# Reading a nanobody interface with TerB, one substitution at a time

The target is the tellurite resistance protein TerB from Clostridium, or possibly one domain of it. The site is a largely helical surface with adjoining loops, where hydrophobic side chains lie among many acidic ones.

Target sequence: MFLKELNKEQGLAFINLVTEFALADENIKKEEEDLIRTYMKELDLEEEELGNLSYEESIKTIKNSSEKVKNIVYFELVRIGLVDEDYDIEEVDFLEKISKDLNISRAKKIQVANCFYNFSEKDGEAKLEEMAKDIIG

Starting nanobody (VHH): EVQLVESGGGLVQPGGSLTLSCAASGFYFYRAGRAWYRQAPGKKRELVAGVLNSGMANYMDSVKGRFTISRDNAKNSVYLQMNSLRAEDTAVYYCAARVVLREDDTYWGQGTLVTVSS

Computed backbone of the complex, before any changes:
């Protein structure tokens, strides 16, 4: 996972965005919750550290970050939406809102989508990271 | 302690309007999805509308165009503007807050009755 490259402020912002993503369809999927707990462990964050960030504060933090950080955040948001194989309509709408708010280019969105389309579960996480390196930067 | 308190219910004629309010205390609202549910006699509780911290909203099909959910994060409050009310909208309306990563994922209010009758 690429989340180790985020600093603490970026990590808190990311967790806020991903938890809002999980709430988009009004039903929190078990697989999504499990992945969010994995994200927090990778970021070295505890629940007690999750402050009261607004959506706007979270977007500002990530938007003002490097292109690499923005690409990591977008990549991982796409990943969580695929954890049970398909996006819900509400999740697609939310992901589109985030991509606009972070100024993720159409070309980058296509690159990320193609990465996951070509990835096989049998290939493992190390292969996914290899495929994603050039996309993230 | 988390508390959700609904208000604004009452008796209204068909075609009328009501605004429901839900005030909350005892936790950080920016991490919570907020929603209105309703339960008519003899029926299961159903989602009416939800709204995220970002302001994104969703609605059940039968209320689209008639109901509007909104949130005021500074006041820790969520509102349901109900227009063009119909007899079928008669129910107890419940405010809910949904929080990821908590053992108790959903908090409920006590409900407020809306009756749409001639």
């Amino acid at each position: 996972m690429f989340l180790k490259e985020l600093n603490k402020e970026q990590g808190l912002a990311f967790i806020n965005l991903v938890t809002e993503f999980a709430l988009a369809d009004e039903n929190i999927k078990k697989e999504e919750e499990d992945l969010i707990r994995t994200y927090m462990k990778e970021l070295d964050l505890e629940e007690e550290e999750l402050g009261n960030l607004s959506y706007e504060e979270s977007i500002k933090t990530i938007k003002n970050s490097s292109e690499k950080v923005k690409n990591i955040v977008y990549f991982e948001l796409v990943r969580i939406g695929l954890v049970d194989e398909d996006y819900d309509i509400e999740e697609v709408d939310f992901l589109e809102k985030i991509s606009k708010d972070l100024n993720i280019s159409r070309a980058k969105k296509i690159q990320v989508a193609n990465c996951f389309y070509n990835f096989s579960e049998k290939d493992g996480e190390a292969k996914l990271e290899e495929m994603a390196k050039d996309i993230i930067g | 302690e988390v508390q959700l308190v609904e208000s604004g219910g009452g008796l209204v004629q068909p075609g009328g309007s009501l605004t429901l309010s839900c005030a909350a205390s005892g936790f950080y609202f920016y991490r919570a999805g907020r929603a209105w549910y309703r339960q008519a006699p003899g029926k299961k509780r159903e989602l009416v509308a939800g709204v995220l911290n970002s302001g994104m909203a969703n609605y059940m099909d039968s209320v689209k165009g008639r109901f509007t959910i909104s949130r005021d994060n500074a006041k820790n409050s969520v509102y349901l503007q109900m227009n063009s009310l119909r007899a079928e909208d008669t129910a107890v309306y419940y405010c809910a807050a949904r929080v990821v990563l908590r053992e108790d994922d959903t908090y409920w209010g006590q409900g407020t009755l809306v009756t749409v009758s001639s």

All structures and binding changes here are computational predictions, not measurements. Numbering runs sequentially along each chain rather than by an antibody scheme. Each design makes one substitution in the current lead, the best binder so far, and replaces it only if predicted to bind better.

## 1. Leu52→Lys

Leu52→Lys gives a far worse predicted binder. In CDR2, leucine rests against the target's Glu20, Leu23, Ala24 and Phe94, whereas the lysine variant has no reliable docking. Burying a charge in this mostly hydrophobic patch probably costs more than the nearby glutamate can repay.

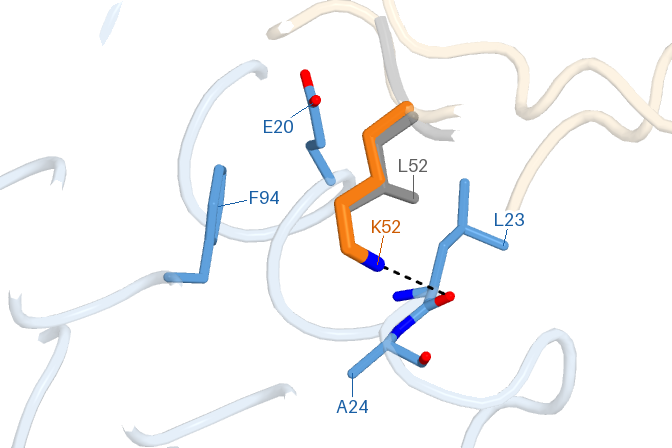
Leu52→Lys, with the old side chain gray, the new one orange, and target Glu20, Leu23, Ala24 and Phe94 blue. Here and below, any dashes link polar atoms that lie close in one sampled model; the discussion ignores those that don't recur across predictions.

## 2. Asp105→Asn

The Asp105→Asn variant is predicted to bind better, and becomes the current lead. The CDR3 aspartate has no stable contact, while asparagine settles against target Ile28. Removing a negative charge plausibly lets the loop approach this acidic surface.

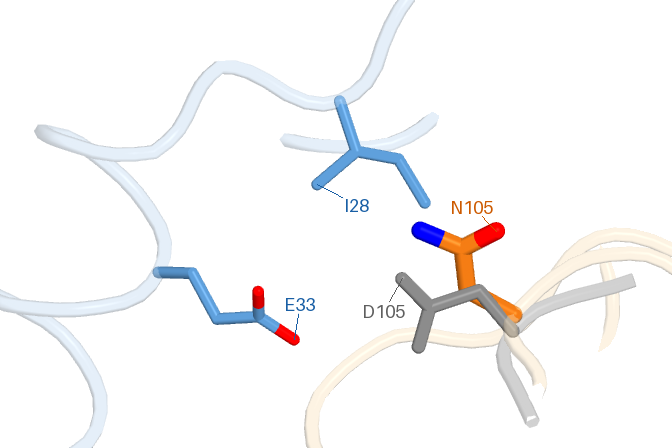
Asp105→Asn beside target Ile28 and Glu33.

## 3. Arg31→Asn

Arg31→Asn is expected to leave the complex about as stable, so it is not kept. This CDR1 position trades contact with target Leu50 for Gly51. Elsewhere, binder Ala35 gains contact with target Glu26, and binder Leu101 with target Glu47. Leu101 loses its backbone hydrogen bond to target Glu33, and binder Arg102 its salt bridge to Glu47. These changes may roughly cancel.

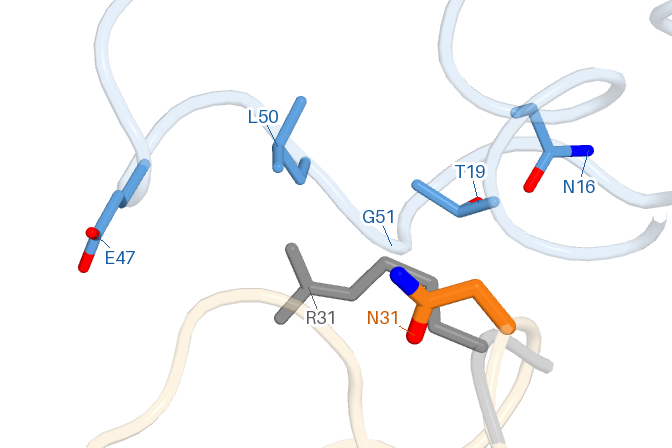
Arg31→Asn with target Glu47, Leu50 and Gly51.

## 4. Ser54→Arg

With Ser54→Arg in place, predicted binding is far weaker than for the current lead. The CDR2 serine hydrogen-bonds to target Glu20 through both backbone and side chain, and lies against target Tyr55. With arginine, no dependable arrangement emerges. Its charge might suit an acidic target, but it is probably too long for this spot.

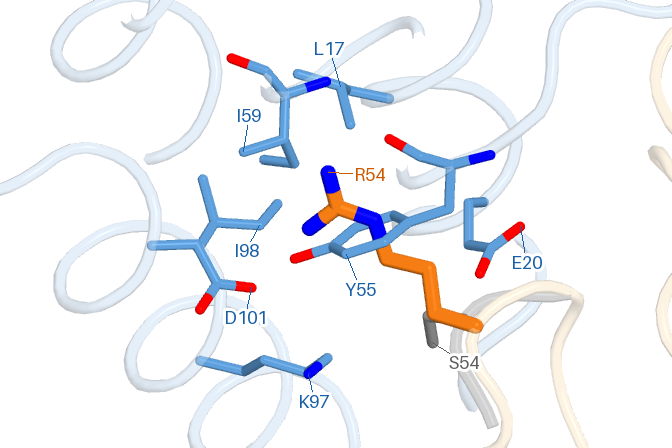
Ser54→Arg laid onto the earlier design's pose, near target Glu20, Tyr55, Lys97 and Asp101.

## 5. Tyr30→Asn

Tyr30→Asn brings essentially no change in predicted binding. The CDR1 tyrosine leans on target Asn52 and Ser54. Asparagine touches only the former but makes two hydrogen bonds with it, which may compensate for the lost ring. Tyrosine stays.

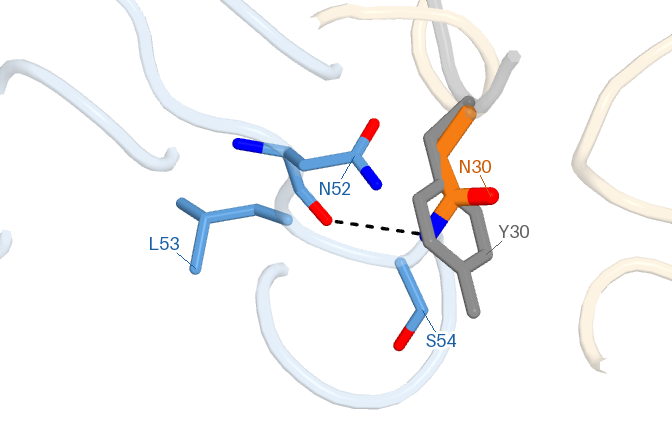
Tyr30→Asn alongside target Asn52, Leu53 and Ser54.

## 6. Asn53→Ile

The Asn53→Ile variant is predicted to be far less able to bind. The backbone of this CDR2 asparagine hydrogen-bonds to target Glu20, and with isoleucine the nanobody cannot be placed with confidence. A branched, nonpolar side chain may distort the loop or crowd its polar partner.

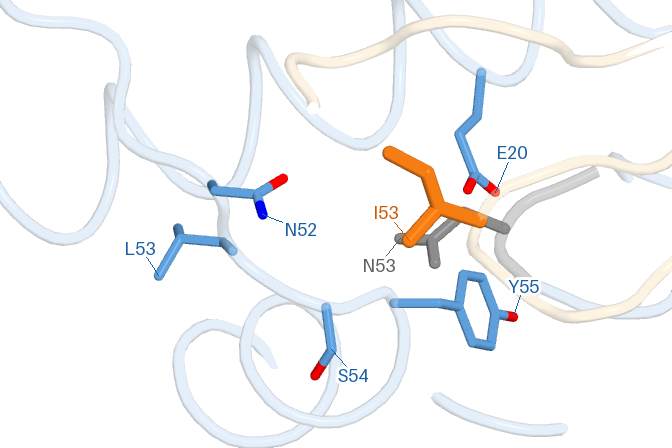
Asn53→Ile near target Glu20, Leu53, Ser54 and Tyr55.

## 7. Gly33→Trp

Gly33→Trp is expected to weaken the complex greatly. The CDR1 glycine only grazes target Leu23, and the tryptophan variant finds no convincing fit. Sparse contact need not mean spare room: the indole probably clashes, or the loop may need glycine's flexibility.

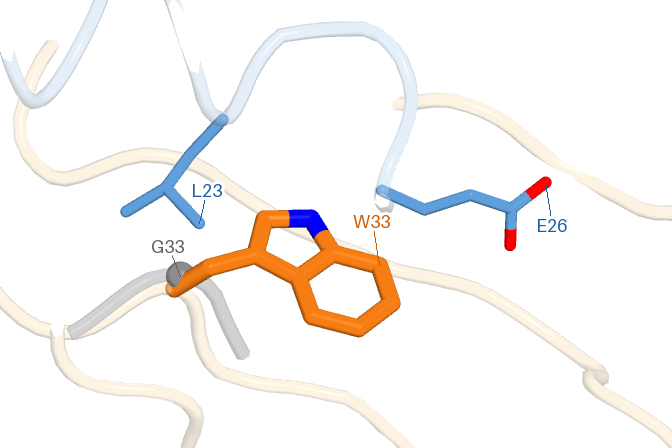
Gly33→Trp with target Leu23 and Glu26.

## 8. Tyr28→Asn

With Tyr28→Asn, computed binding is about the same as for the current lead, which stands. Either side chain merely brushes target Asn52, suggesting that this CDR1 position is peripheral.

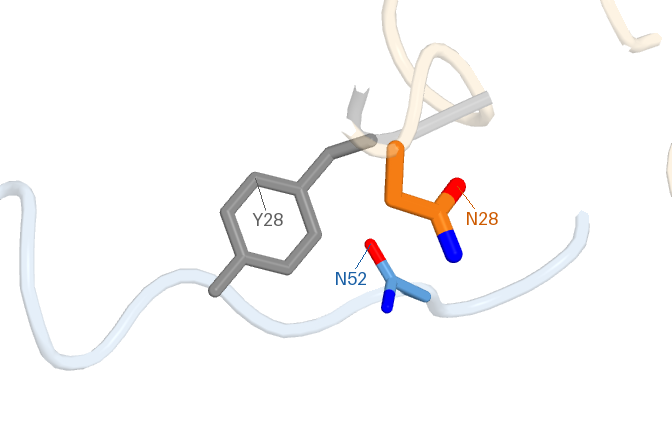
Tyr28→Asn next to target Asn52.

## 9. Leu52→Trp

Leu52→Trp makes a far worse predicted binder. Leucine's fit against target Glu20, Leu23, Ala24 and Phe94 again gives way to an uncertain placement. Since both lysine and a large hydrophobic ring fare badly, the patch seems to select for size and shape as well as nonpolar character.

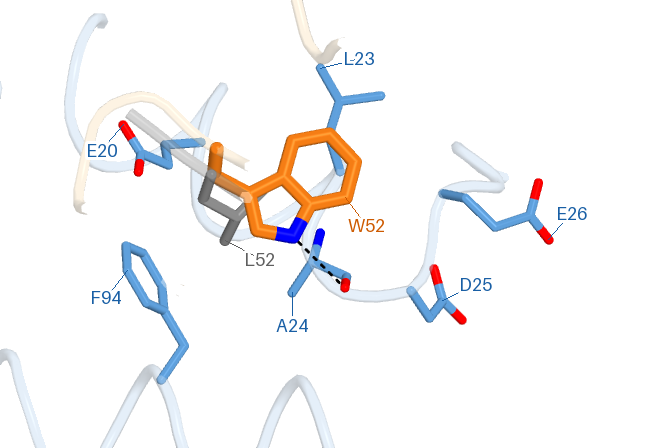
Leu52→Trp among target Glu20, Leu23, Ala24 and Phe94.

## 10. Asp104→Pro

The Asp104→Pro variant is modelled as better able to bind, and becomes the current lead. Neither residue at this CDR3 position touches the target consistently. However, neighboring Asn105 gains a hydrogen bond to target Glu33, while binder Tyr30 loses contact with target Ser54. Proline both restricts the backbone and removes a negative charge, and either effect could help.

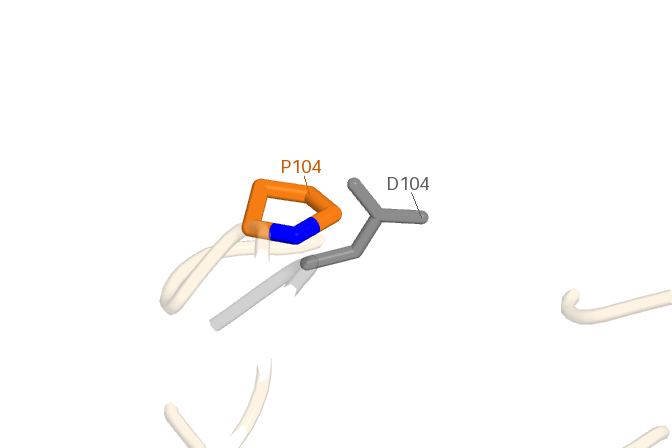
Asp104→Pro, with no target residue close enough to draw.

## 11. Asn53→Ser

Asn53→Ser is expected to leave the strength of the complex about unchanged, so it is not adopted here. Serine retains the backbone hydrogen bond to target Glu20 and adds one through its hydroxyl. The extra bond may only repay the cost of displacing water.

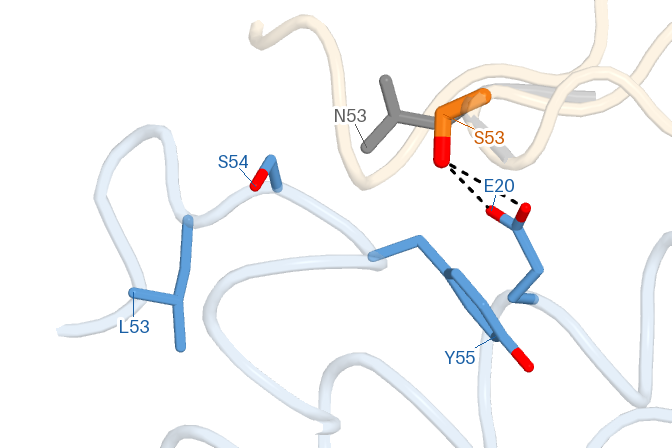
Asn53→Ser with target Glu20, Leu53, Ser54 and Tyr55.

## 12. Val99→Leu

With Val99→Leu in place, predicted binding roughly matches the current lead. Both CDR3 side chains only skim target Leu23 and Ile28. Binder Tyr30 regains contact with target Ser54, to no evident benefit, and valine stays.

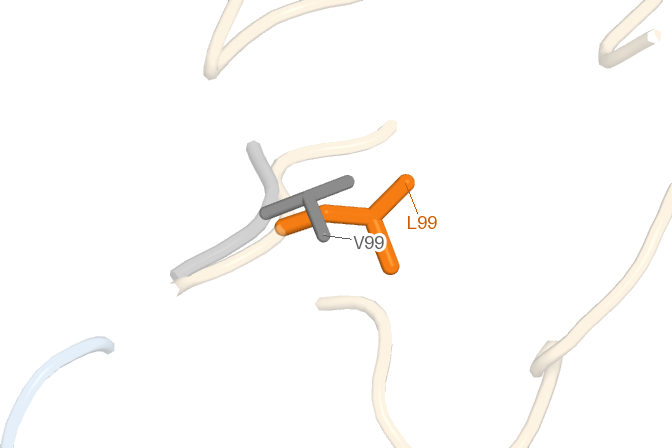
Val99→Leu, with no target residue near enough to show.

## 13. Arg34→Met

Arg34→Met yields a better predicted binder and is carried forward. Neither residue, at the end of CDR1, has a lasting contact with the target, so contacts do not explain the gain. Methionine might pack better within the nanobody and support its loops.

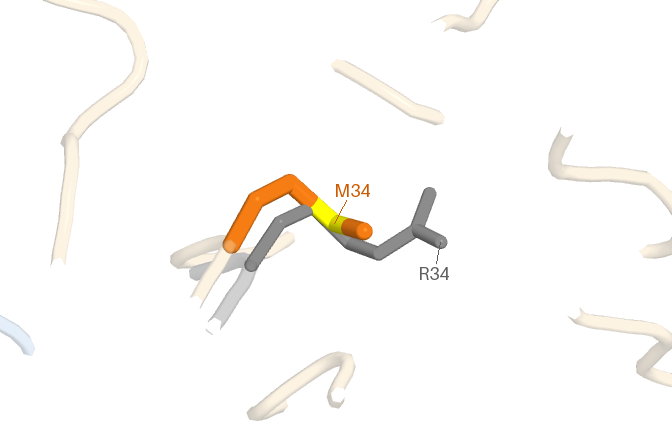
Arg34→Met, with no target residue within drawing range.

## 14. Asn105→Glu

The Asn105→Glu variant is predicted to bind less well. Glutamate still lies against target Ile28 but loses the hydrogen bond to target Glu33. Both acidic residues seen here trail asparagine, consistent with repulsion from that target carboxylate.

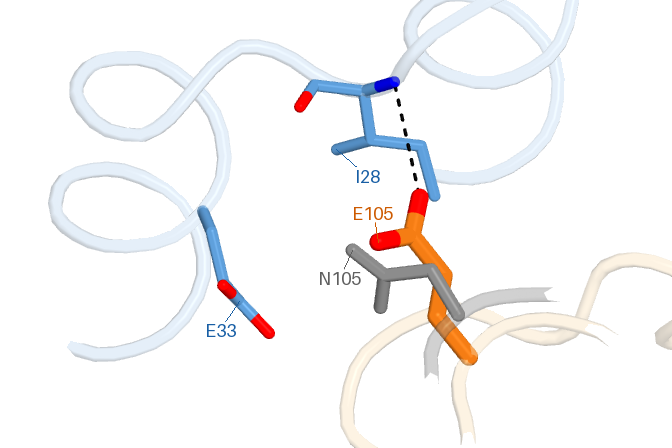
Asn105→Glu beside target Ile28 and Glu33.

## 15. Leu101→Tyr

Leu101→Tyr is expected to weaken the complex. The CDR3 leucine nestles against target Glu33, Ile36 and Arg37, with a backbone hydrogen bond to Glu33. Tyrosine keeps only Ile36 of these, reaching target Thr19, Met40, Glu47 and Leu50 and hydrogen-bonding to Thr19. The larger ring apparently shifts the loop, and its new contacts do not seem to make up for the old anchorage.

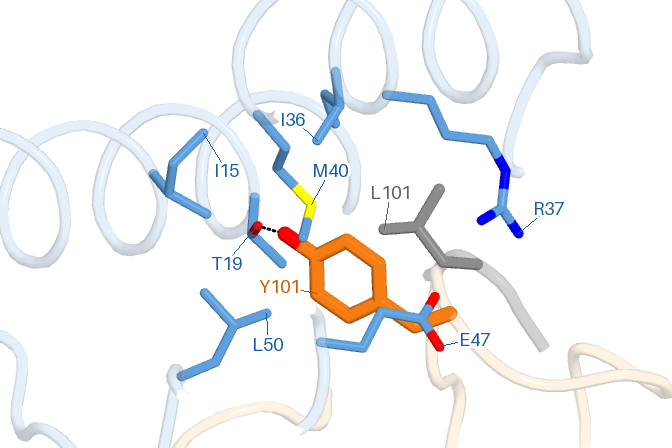
Leu101→Tyr among target Thr19, Ile36, Arg37, Met40, Glu47 and Leu50.

## 16. Ala32→Lys

With Ala32→Lys, modelled binding is weaker than for the current lead. Both CDR1 residues make only glancing contact with target Leu23, which leaves the loss unexplained. A long, charged side chain may disturb the loop's own packing.

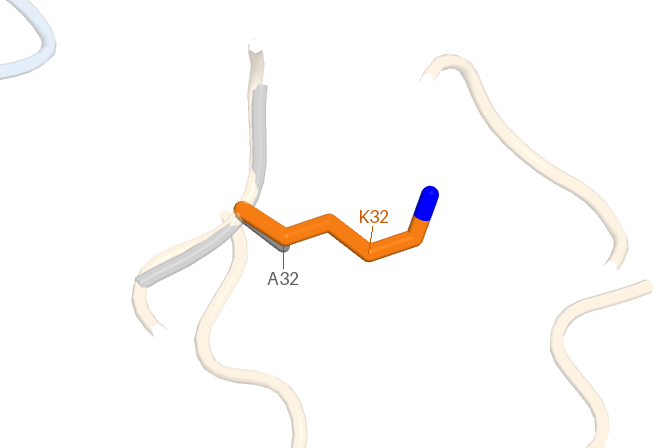
Ala32→Lys, with no target residue close enough to appear.

## 17. Val99→Tyr

Val99→Tyr produces no appreciable change in predicted binding and is set aside. Like valine and leucine, tyrosine hardly reaches target Leu23 and Ile28. The side chain probably points mostly away from the interface.

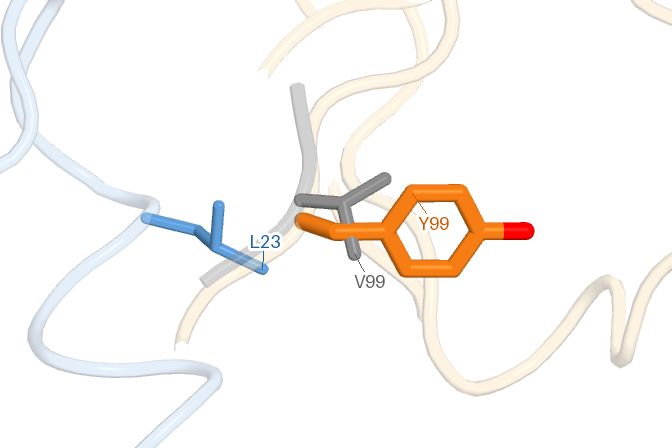
Val99→Tyr near target Leu23.

## 18. Asn53→Ser

Made in the current lead, Asn53→Ser is predicted to improve binding, and is kept. Here asparagine bonds to target Glu20 through its backbone, hydrogen-bonds to the backbone of target Leu53 and touches target Ser54. Serine exchanges the latter two contacts for a side-chain bond to Glu20.

The same substitution is neutral in design 11, whose background differs only in having Arg34 instead of Met34. Methionine may subtly change how CDR2 sits, though the contacts do not establish why the exchange now pays.

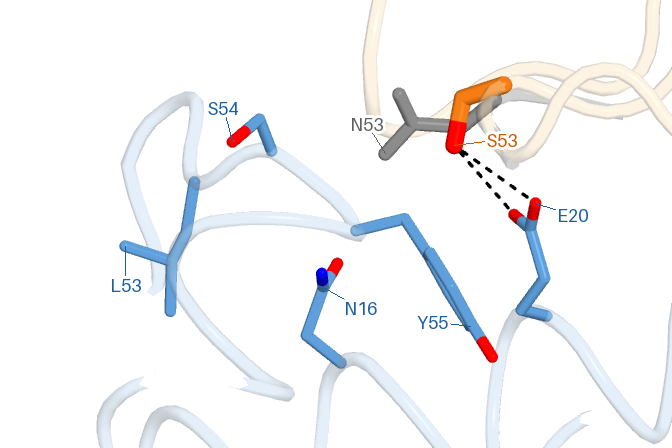
Asn53→Ser with target Asn16, Glu20, Leu53, Ser54 and Tyr55.

## The best design

The best design of the series carries Arg34→Met + Asn53→Ser + Asp104→Pro + Asp105→Asn. It is predicted to bind far better than the start, with a confidently modelled interface.

Final sequence: EVQLVESGGGLVQPGGSLTLSCAASGFYFYRAGMAWYRQAPGKKRELVAGVLSSGMANYMDSVKGRFTISRDNAKNSVYLQMNSLRAEDTAVYYCAARVVLREPNTYWGQGTLVTVSS

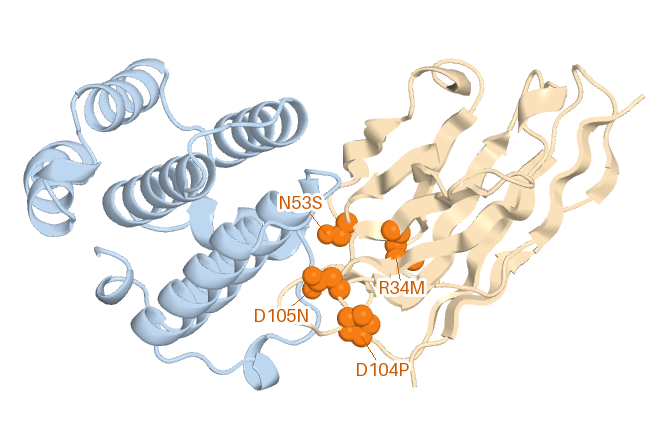
The final complex, with the target pale blue, the binder pale orange and the side chains that differ from the start as orange spheres.

## What TerB wants from a binder

The predictions favor a closely fitted CDR2, with leucine at 52 for the hydrophobic patch around target Leu23, Ala24 and Phe94, and small hydroxyl side chains at 53 and 54 to engage target Glu20. In CDR3 they favor leucine at 101 against the target helix bearing Ile36, proline at 104, and a neutral amide at 105 facing target Glu33. In CDR1 they prefer small residues at 32 and 33, and methionine over arginine at 34.

The modelled interface also uses binder Met56 and Val100 for packing, and binder Arg98 and Arg102 to meet target Glu26 and Glu47 respectively, although no substitution tests them. Binder positions 28, 30, 31 and 99 tolerate the replacements tried.

The predictions argue against bulky or charged replacements at binder positions 52 to 54, large side chains at 32 and 33, tyrosine at 101, and acidic residues at 105 and perhaps 104. Although the site is acidic, every added positive charge lowers predicted binding, so local fit appears to matter more than overall charge.